# Fitting a helical minibinder to a GIY-YIG domain

The site on this GIY-YIG domain-containing protein poses a problem of mixed chemistry. Aromatic and aliphatic side chains lie among arginines, aspartates and amides, so a binder has to cover the greasy parts without stranding polar groups away from water. Here a 63-residue minibinder meets that surface with two helices.

Target sequence: MNYLVYILTNEYRTTIYIGITNNIQRRLDQHHFDSINAKKSFAGKYNCIYLVYYEVYDNPDTAIAREKELKKWRREKKNDLISSFNPCWKTLNNEVF

Starting binder: MSAKEEMIQRIENADRELSVLLSIAYAQYYKDKSKAEAYGDIVRRLYEALESLMELDSAVERL

Co-folded model of the target and the binder:
Amino acid sequence: MNYLVYILTNEYRTTIYIGITNNIQRRLDQHHFDSINAKKSFAGKYNCIYLVYYEVYDNPDTAIAREKELKKWRREKKNDLISSFNPCWKTLNNEVF
Amino acid sequence: MSAKEEMIQRIENADRELSVLLSIAYAQYYKDKSKAEAYGDIVRRLYEALESLMELDSAVERL
Repeated sequence: MNYLVYILTNEYRTTIYIGITNNIQRRLDQHHFDSINAKKSFAGKYNCIYLVYYEVYDNPDTAIAREKELKKWRREKKNDLISSFNPCWKTLNNEVF
Repeated sequence: MSAKEEMIQRIENADRELSVLLSIAYAQYYKDKSKAEAYGDIVRRLYEALESLMELDSAVERL
């Protein structure tokens, strides 16, 4: 079972969301649905639906620890991580699995 | 088959059944506009259930 630690952003790349999932396409569909239908959700409030970064893990402990680590980072450090992986911050939603 | 392996298999089966149910509810959400709010709530609840099932799966895999 693969676990992804992933980062979403809004259209303007000004807000980010960090999550973990074992089914990235379904989770992206959920965020998109929430952006339209659940205005009190993070996706509805900030429109963070564009995948720009992910890491793949076989081990859930490692994935969970990494997600917690990334959430503690200052925003500049998160931006540097994303830019090193995806320099143009391209939308990756159609390129995963 | 170990207990861990059987639990993982049963969780995968449950994920498939909930995913089918999600597909049905999502189709009705677009098709039956008179009940769109109700089907939207069902879709949202199904997404939440599938996320909880992922959390359960991760707990079992840590055994």

At the outset, both binder helices lie against the target helix bearing Arg26, Gln30 and Phe33, and the binder's second helix continues toward target Tyr3 and Pro60. Each mutant is made from the running best and compared with it. The structures and all effects on binding are computational predictions, not measurements.

## Val43Ala and Glu61Lys

This mutant scores below the starting design and is dropped. Binder Val43 had rested against target Phe33, and binder Glu61 against target Pro60. The new complex cannot be modelled reliably, so either the smaller hydrophobic side chain or the charge reversal could be responsible.

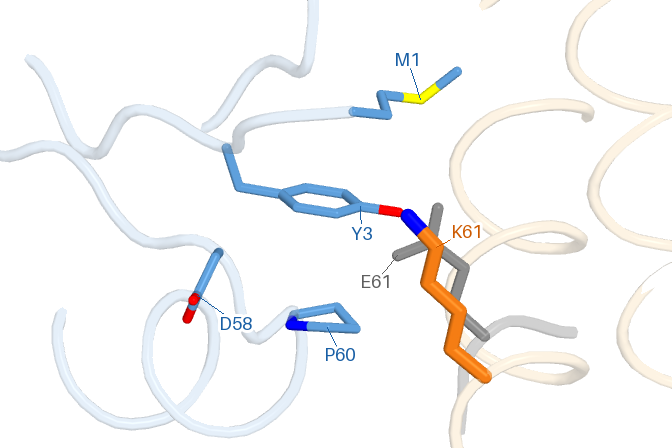
Binder Glu61Lys, with the old side chain gray, the new one orange, and target Met1, Tyr3, Asp58 and Pro60 blue. Only one of the repeated predictions is pictured each time, with dashes for its possible hydrogen bonds; the text counts only contacts that most of the models share.

## Gly40Tyr and Ser58Thr

Computed binding is about unchanged, and neither mutation is kept. Binder Gly40 only grazed target Phe33, whereas tyrosine lies against both Phe33 and Asn37. Binder Thr58 retains serine's contact with target Tyr3 and adds Pro60. However, binder Tyr29 leaves target Phe33 and binder Tyr47 leaves target Asp29, so gains and losses may cancel.

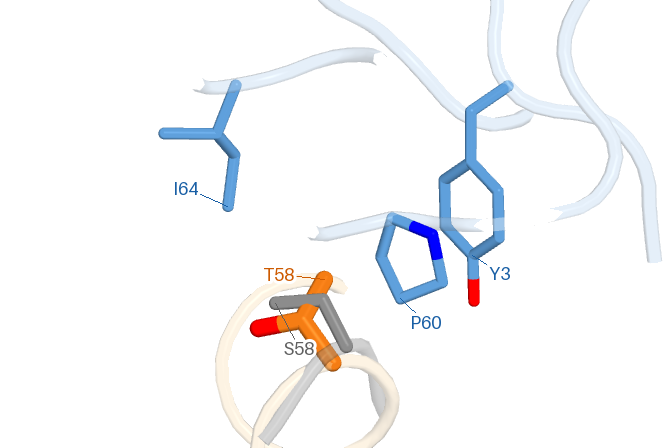
Binder Ser58Thr beside target Tyr3, Pro60 and Ile64.

## Glu51Lys and Arg62Glu

Predicted affinity is lower, so the starting design stays. Binder Glu51 had formed a salt bridge with target Arg27, and binder Arg62 another with target Asp61. Each reversal would bring like charges together, a plausible cause, though there is no dependable structure to confirm it.

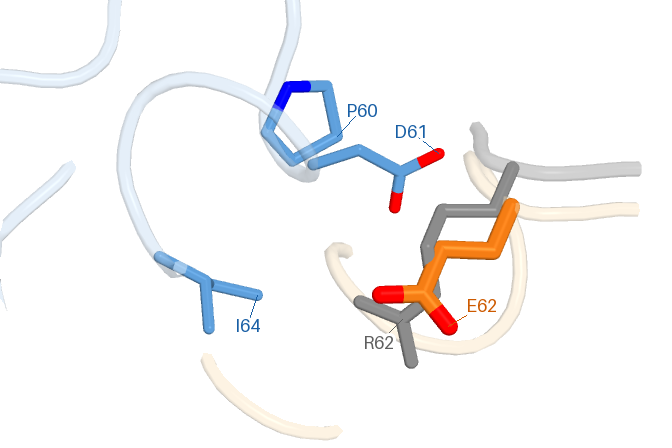
Binder Arg62Glu near target Pro60, Asp61 and Ile64.

## Ser19Gln

The mutation is predicted to be harmful and is set aside. Ser19, on the binder's first helix, had hydrogen-bonded to target Arg26, and with glutamine the binder's placement becomes uncertain. Glutamine can also accept a hydrogen bond, so its length is the likelier difficulty.

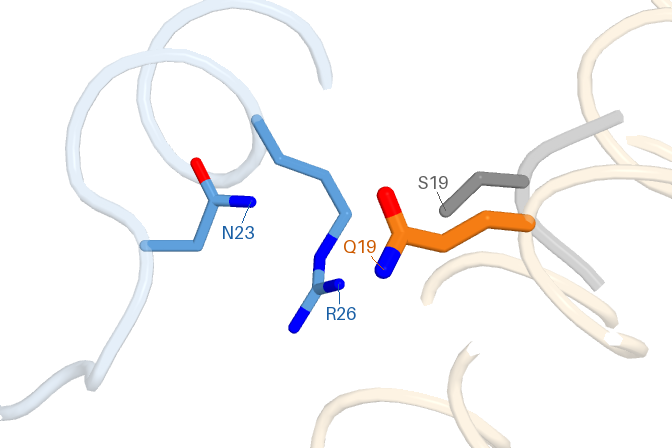
Binder Ser19Gln with target Asn23 and Arg26.

## Glu51Asn

This mutant scores above the starting design and becomes the running best. Position 51, on the binder's second helix, exchanges a salt bridge to target Arg27 for a hydrogen bond to target Gln30. A neutral amide generally costs less to withdraw from water than a carboxylate, which may outweigh the lost attraction.

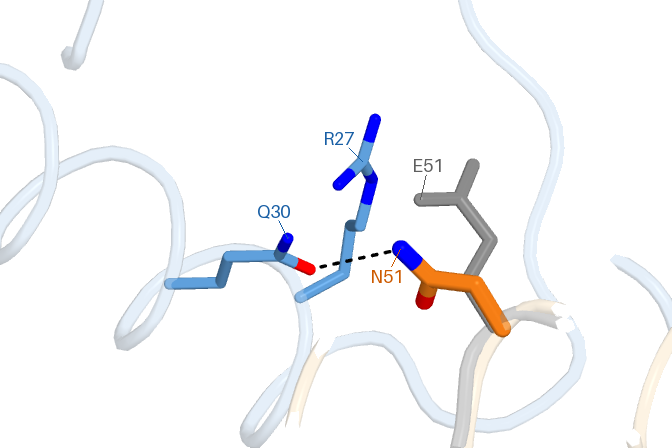
Binder Glu51Asn beside target Arg27 and Gln30.

## Arg10Tyr

The change is predicted to be harmless but brings no clear gain, and it is not kept. Neither side chain at this first-helix position makes a lasting contact with the target. Elsewhere, binder Glu61 loses the contact with target Tyr3 that it has in the running best, at no evident cost.

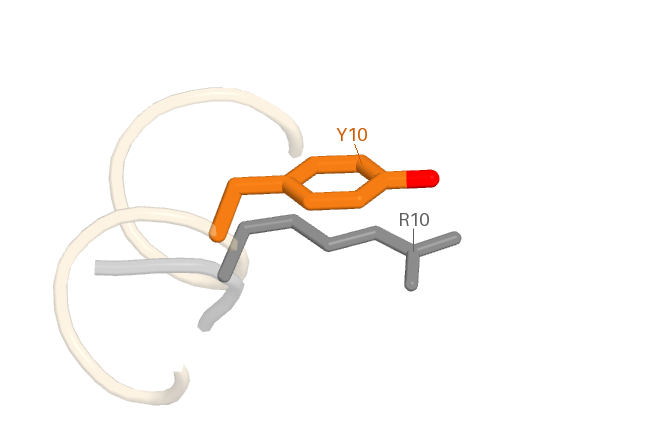
Binder Arg10Tyr, with no target residue close enough to draw.

## Tyr47Leu and Glu61Leu

Computed binding goes down sharply, and the pair is discarded. Binder Tyr47 had spanned target Arg26, Gln30 and Phe33, while binder Glu61 lay against target Tyr3. Leucine probably cannot cover the same stretch of helix as a broad aromatic ring, but the mutant has no reliable binding geometry and the two effects cannot be separated.

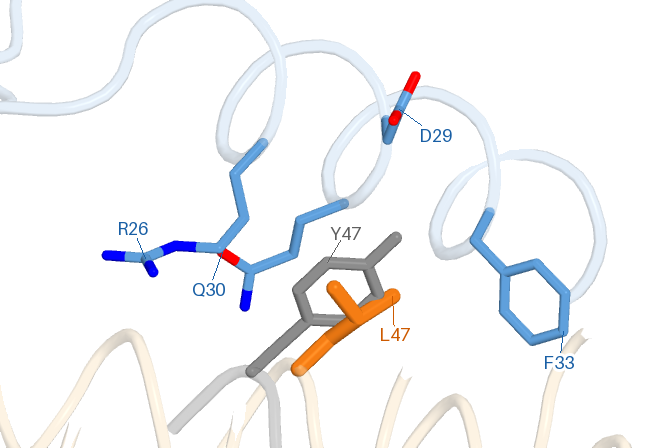
Binder Tyr47Leu facing target Arg26, Asp29, Gln30 and Phe33.

## Tyr26Lys and Asp57Leu

The pair comes out ahead in the prediction and joins Asn51 in the running best. Binder Tyr26 had leaned on target Phe33, whereas lysine only brushes target Asp29. Binder position 57 trades a hydrogen bond to target Tyr3 for contact with target Met1. Hydrophobic burial by the leucine or weak attraction between lysine and aspartate could contribute, but neither is tested alone.

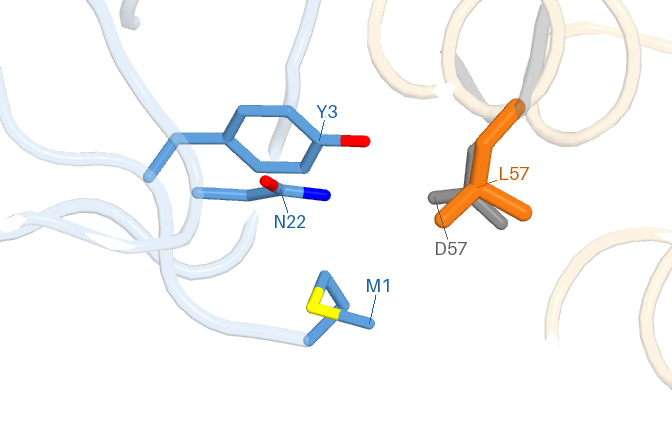
Binder Asp57Leu near target Met1, Tyr3 and Asn22.

## Glu12Asp and Tyr47His

Predicted affinity is much lower, and the running best stands. Binder Glu12 had only skimmed target Met1, but binder Tyr47 lay across target Arg26, Asp29, Gln30 and Phe33. That makes the smaller, more polar histidine ring the stronger suspect, although no trustworthy complex emerges to show it.

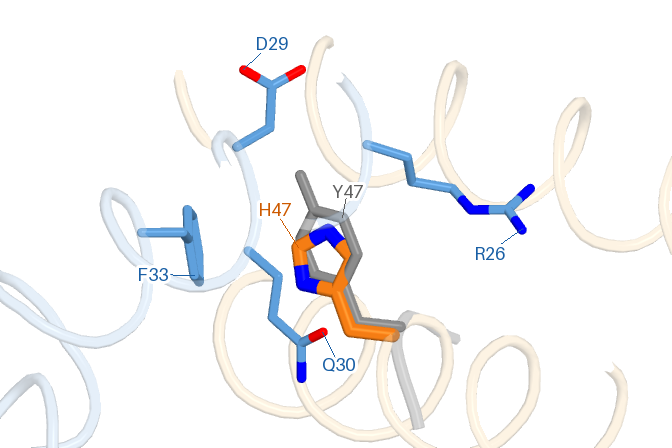
Binder Tyr47His with target Arg26, Asp29, Gln30 and Phe33.

## Leu22Glu and Lys26Val

This mutant scores far below the running best and is dropped. Binder Leu22 had made only glancing contact with target Arg26, as had binder Lys26 with target Asp29, and the mutant cannot be placed with confidence. Such light contacts do not explain so large a loss. A poorly solvated carboxylate or valine's low helix propensity might.

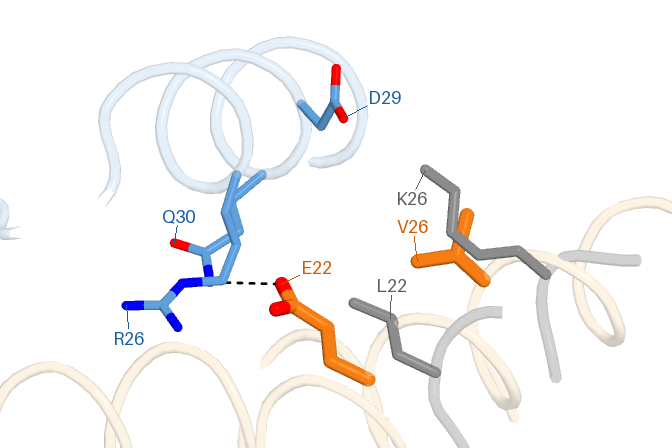
Binder Leu22Glu and Lys26Val opposite target Arg26, Asp29 and Gln30.

## Lys26Gly

Computed binding goes down, so lysine stays. Glycine gives up the binder's marginal contact with target Asp29 and establishes no other. Because glycine also makes the backbone more flexible, the cost may lie partly in the stability of the first helix.

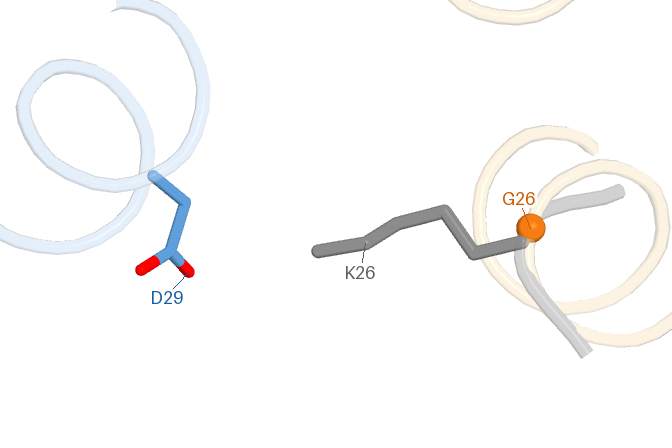
Binder Lys26Gly near target Asp29.

## Met54Gln and Glu61Leu

The pair comes out far behind in the prediction and is not retained. Binder Met54 had nestled against target Tyr3, Thr21 and Asn22, whereas glutamine keeps only Asn22, to which it hydrogen-bonds. Binder Glu61 had hydrogen-bonded to target Tyr3 and contacted both it and Pro60, but leucine scarcely reaches Tyr3. Both mutations loosen the hold on that tyrosine, and the new hydrogen bond apparently cannot compensate.

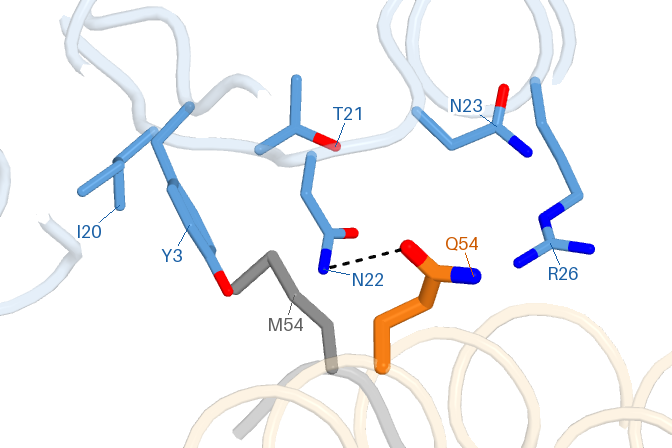
Binder Met54Gln among target residues including Tyr3, Ile20, Thr21 and Asn22.

## Tyr29Ser

Predicted affinity is lower, and tyrosine is retained. From the binder's first helix, Tyr29 sets its ring against target Phe33 and hydrogen-bonds to target Asn37. Serine sustains neither interaction, presumably because its hydroxyl sits too close to the backbone and it has no ring to offer.

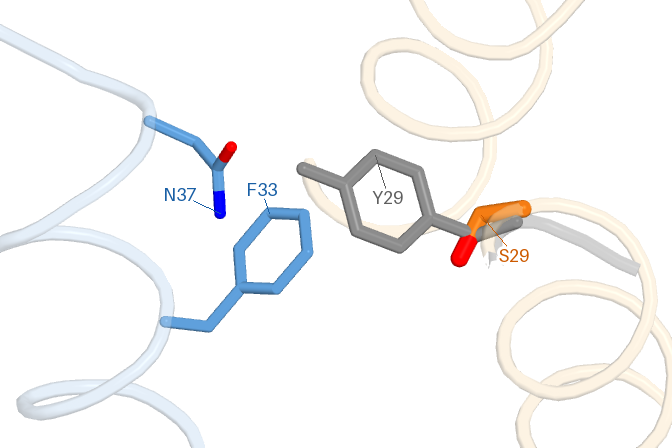
Binder Tyr29Ser beside target Phe33 and Asn37.

## Tyr29Arg and Glu61Ile

Together these are predicted to be very harmful, and both are dropped. Binder Arg29 only grazes tyrosine's former partners, target Phe33 and Asn37. Binder Ile61 abandons target Tyr3 and sits against Pro60, Asp61 and Ile64.

Other contacts shift as well. Binder Glu12 engages target Met1 and Tyr3, and binder Asp15 hydrogen-bonds to target Asn22. Meanwhile binder Tyr47, Glu48 and Ser58 lose target Arg26, Gln30 and Tyr3, respectively. The binder seems to settle into a less favorable position despite its new contacts.

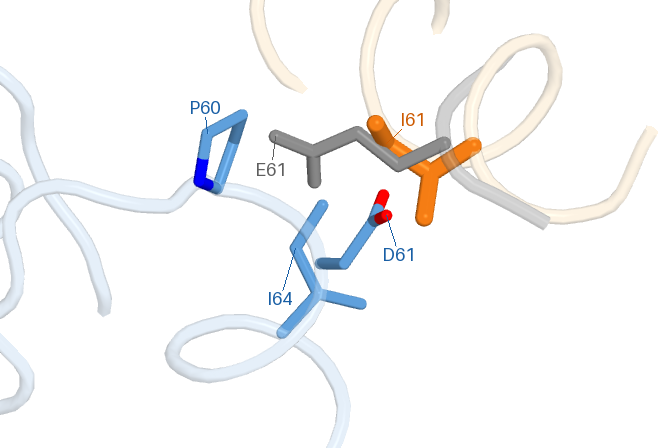
Binder Glu61Ile near target Pro60, Asp61 and Ile64, with the old binder laid onto the new pose.

## Tyr47Asp

Computed binding goes down steeply, leaving the running best in place. The binder loses the ring that covered target Arg26, Asp29, Gln30 and Phe33, and no convincing complex is predicted. Aspartate is short and would bring negative charge near target Asp29. This single mutation supports the suspicion that losing Tyr47 also hurt the leucine and histidine mutants.

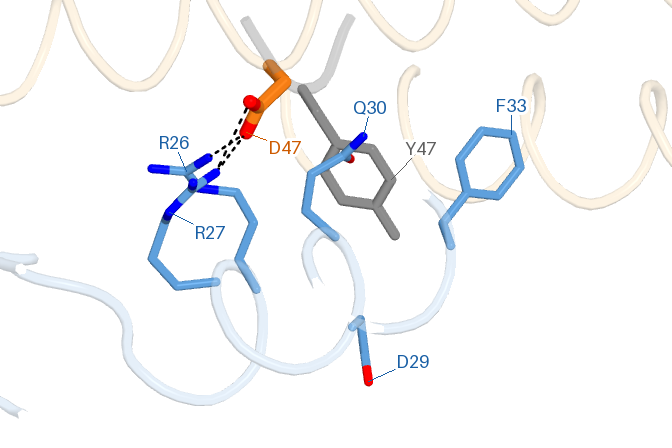
Binder Tyr47Asp facing target Arg26, Arg27, Asp29, Gln30 and Phe33.

## Arg44Gln and Leu50Asp

This mutant scores far below the running best and is discarded. Binder Arg44 had lain along target Phe33 and hydrogen-bonded to the backbone of target Asn37, while binder Leu50 pressed against target Arg26. The new arrangement is unresolved. Glutamine may lack arginine's reach, and aspartate, despite its complementary charge, may be a poor substitute for a nonpolar surface beside Arg26.

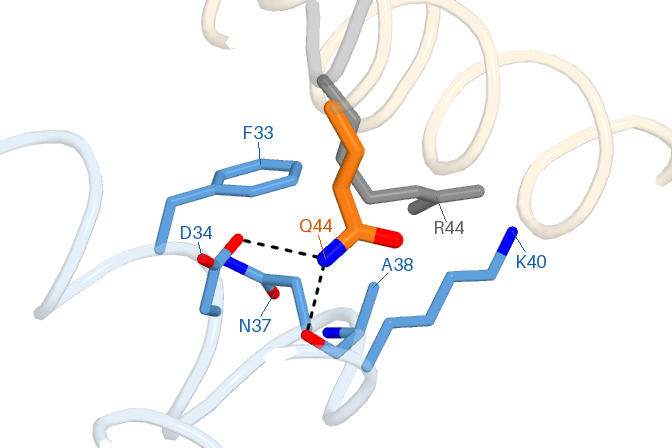
Binder Arg44Gln with target Phe33, Asp34, Asn37, Ala38 and Lys40.

## Gly40Gln and Met54Gly

Predicted affinity is far lower, and neither mutation carries forward. Binder Gly40 had been at the fringe of target Phe33, while binder Met54 covered target Tyr3, Thr21 and Asn22. The mutant's docking is uncertain. Since position 40 accommodated tyrosine earlier, removal of the methionine side chain is the more probable cause, though it is not isolated.

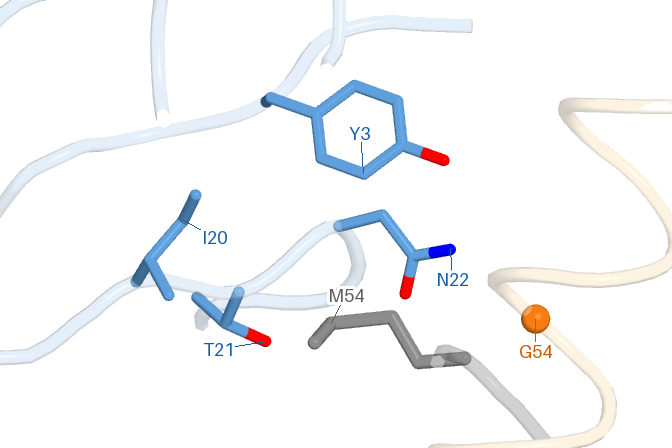
Binder Met54Gly beside target Tyr3, Ile20, Thr21 and Asn22.

## Tyr29Met and Leu50Gln

The mutant comes out far behind in the prediction and is set aside. Binder Met29 still meets target Phe33 but loses the hydrogen bond to Asn37. Binder Gln50 remains against target Arg26, as leucine did, while binder Ser19 loses its hydrogen bond to that arginine. Staying in contact may not suffice when an aromatic ring is removed and a nonpolar side chain turns polar.

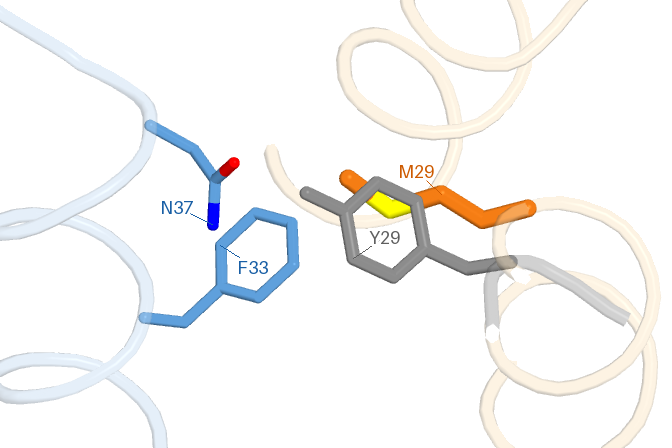
Binder Tyr29Met with target Phe33 and Asn37.

## Ser19Ala and Ser58Met

Computed binding goes up, and both mutations enter the running best. Binder Ala19 gives up serine's hydrogen bond to target Arg26 and now only brushes it. Binder Met58 keeps the contacts with target Tyr3 and Pro60 and extends to Ile20 and Ile64. Fuller coverage of this hydrophobic patch is a plausible explanation, but alanine's preference for helices could also contribute.

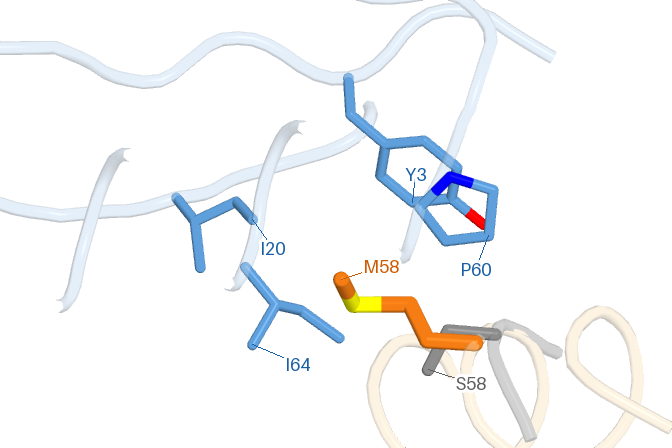
Binder Ser58Met among target Tyr3, Ile20, Pro60 and Ile64.

## The combined design: Ser19Ala, Tyr26Lys, Glu51Asn, Asp57Leu and Ser58Met

The best design of the series carries these five mutations. Its predicted affinity is far higher than that of the starting design, and its interface is modelled with confidence.

Final binder: MSAKEEMIQRIENADRELAVLLSIAKAQYYKDKSKAEAYGDIVRRLYEALNSLMELLMAVERL

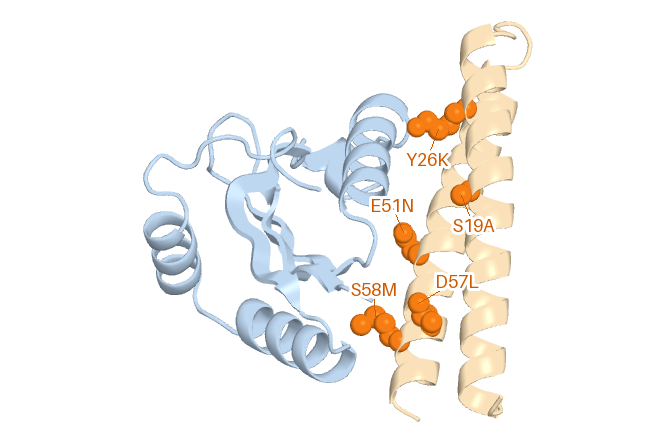
The whole final complex, with the target pale blue, the binder pale orange, and side chains that differ from the start as orange spheres.

## What this target wants from a binder

Along the target helix, the predictions favor aromatic side chains. Binder Tyr47 spans target Arg26, Asp29, Gln30 and Phe33, and every mutant lacking it falls far behind. Binder Tyr29 combines contact with target Phe33 and a hydrogen bond to Asn37, with binder Val43 and Arg44 also surrounding that phenylalanine.

Around target Arg26, the favored arrangement is a salt bridge from binder Asp15, nonpolar contact from binder Leu22 and Leu50, and a small residue at binder position 19. At binder position 51, asparagine directed toward target Gln30 is preferred to glutamate paired with target Arg27.

Near target Tyr3 and Ile20, the predictions favor long hydrophobic side chains, supplied by binder Met54 and Met58, with binder Leu57 against target Met1. Binder Glu61 adds a hydrogen bond to target Tyr3, and binder Arg62 a salt bridge to target Asp61. These preferences come from paired mutations, so their individual weights are uncertain.

The predictions argue against shrinking either interface tyrosine, or placing glutamine at binder position 19 or glycine at 26. With less certainty, they also disfavor making binder Leu22, Leu50 or Met54 polar, replacing binder Glu61, and setting like charges opposite target Arg27 or Asp61.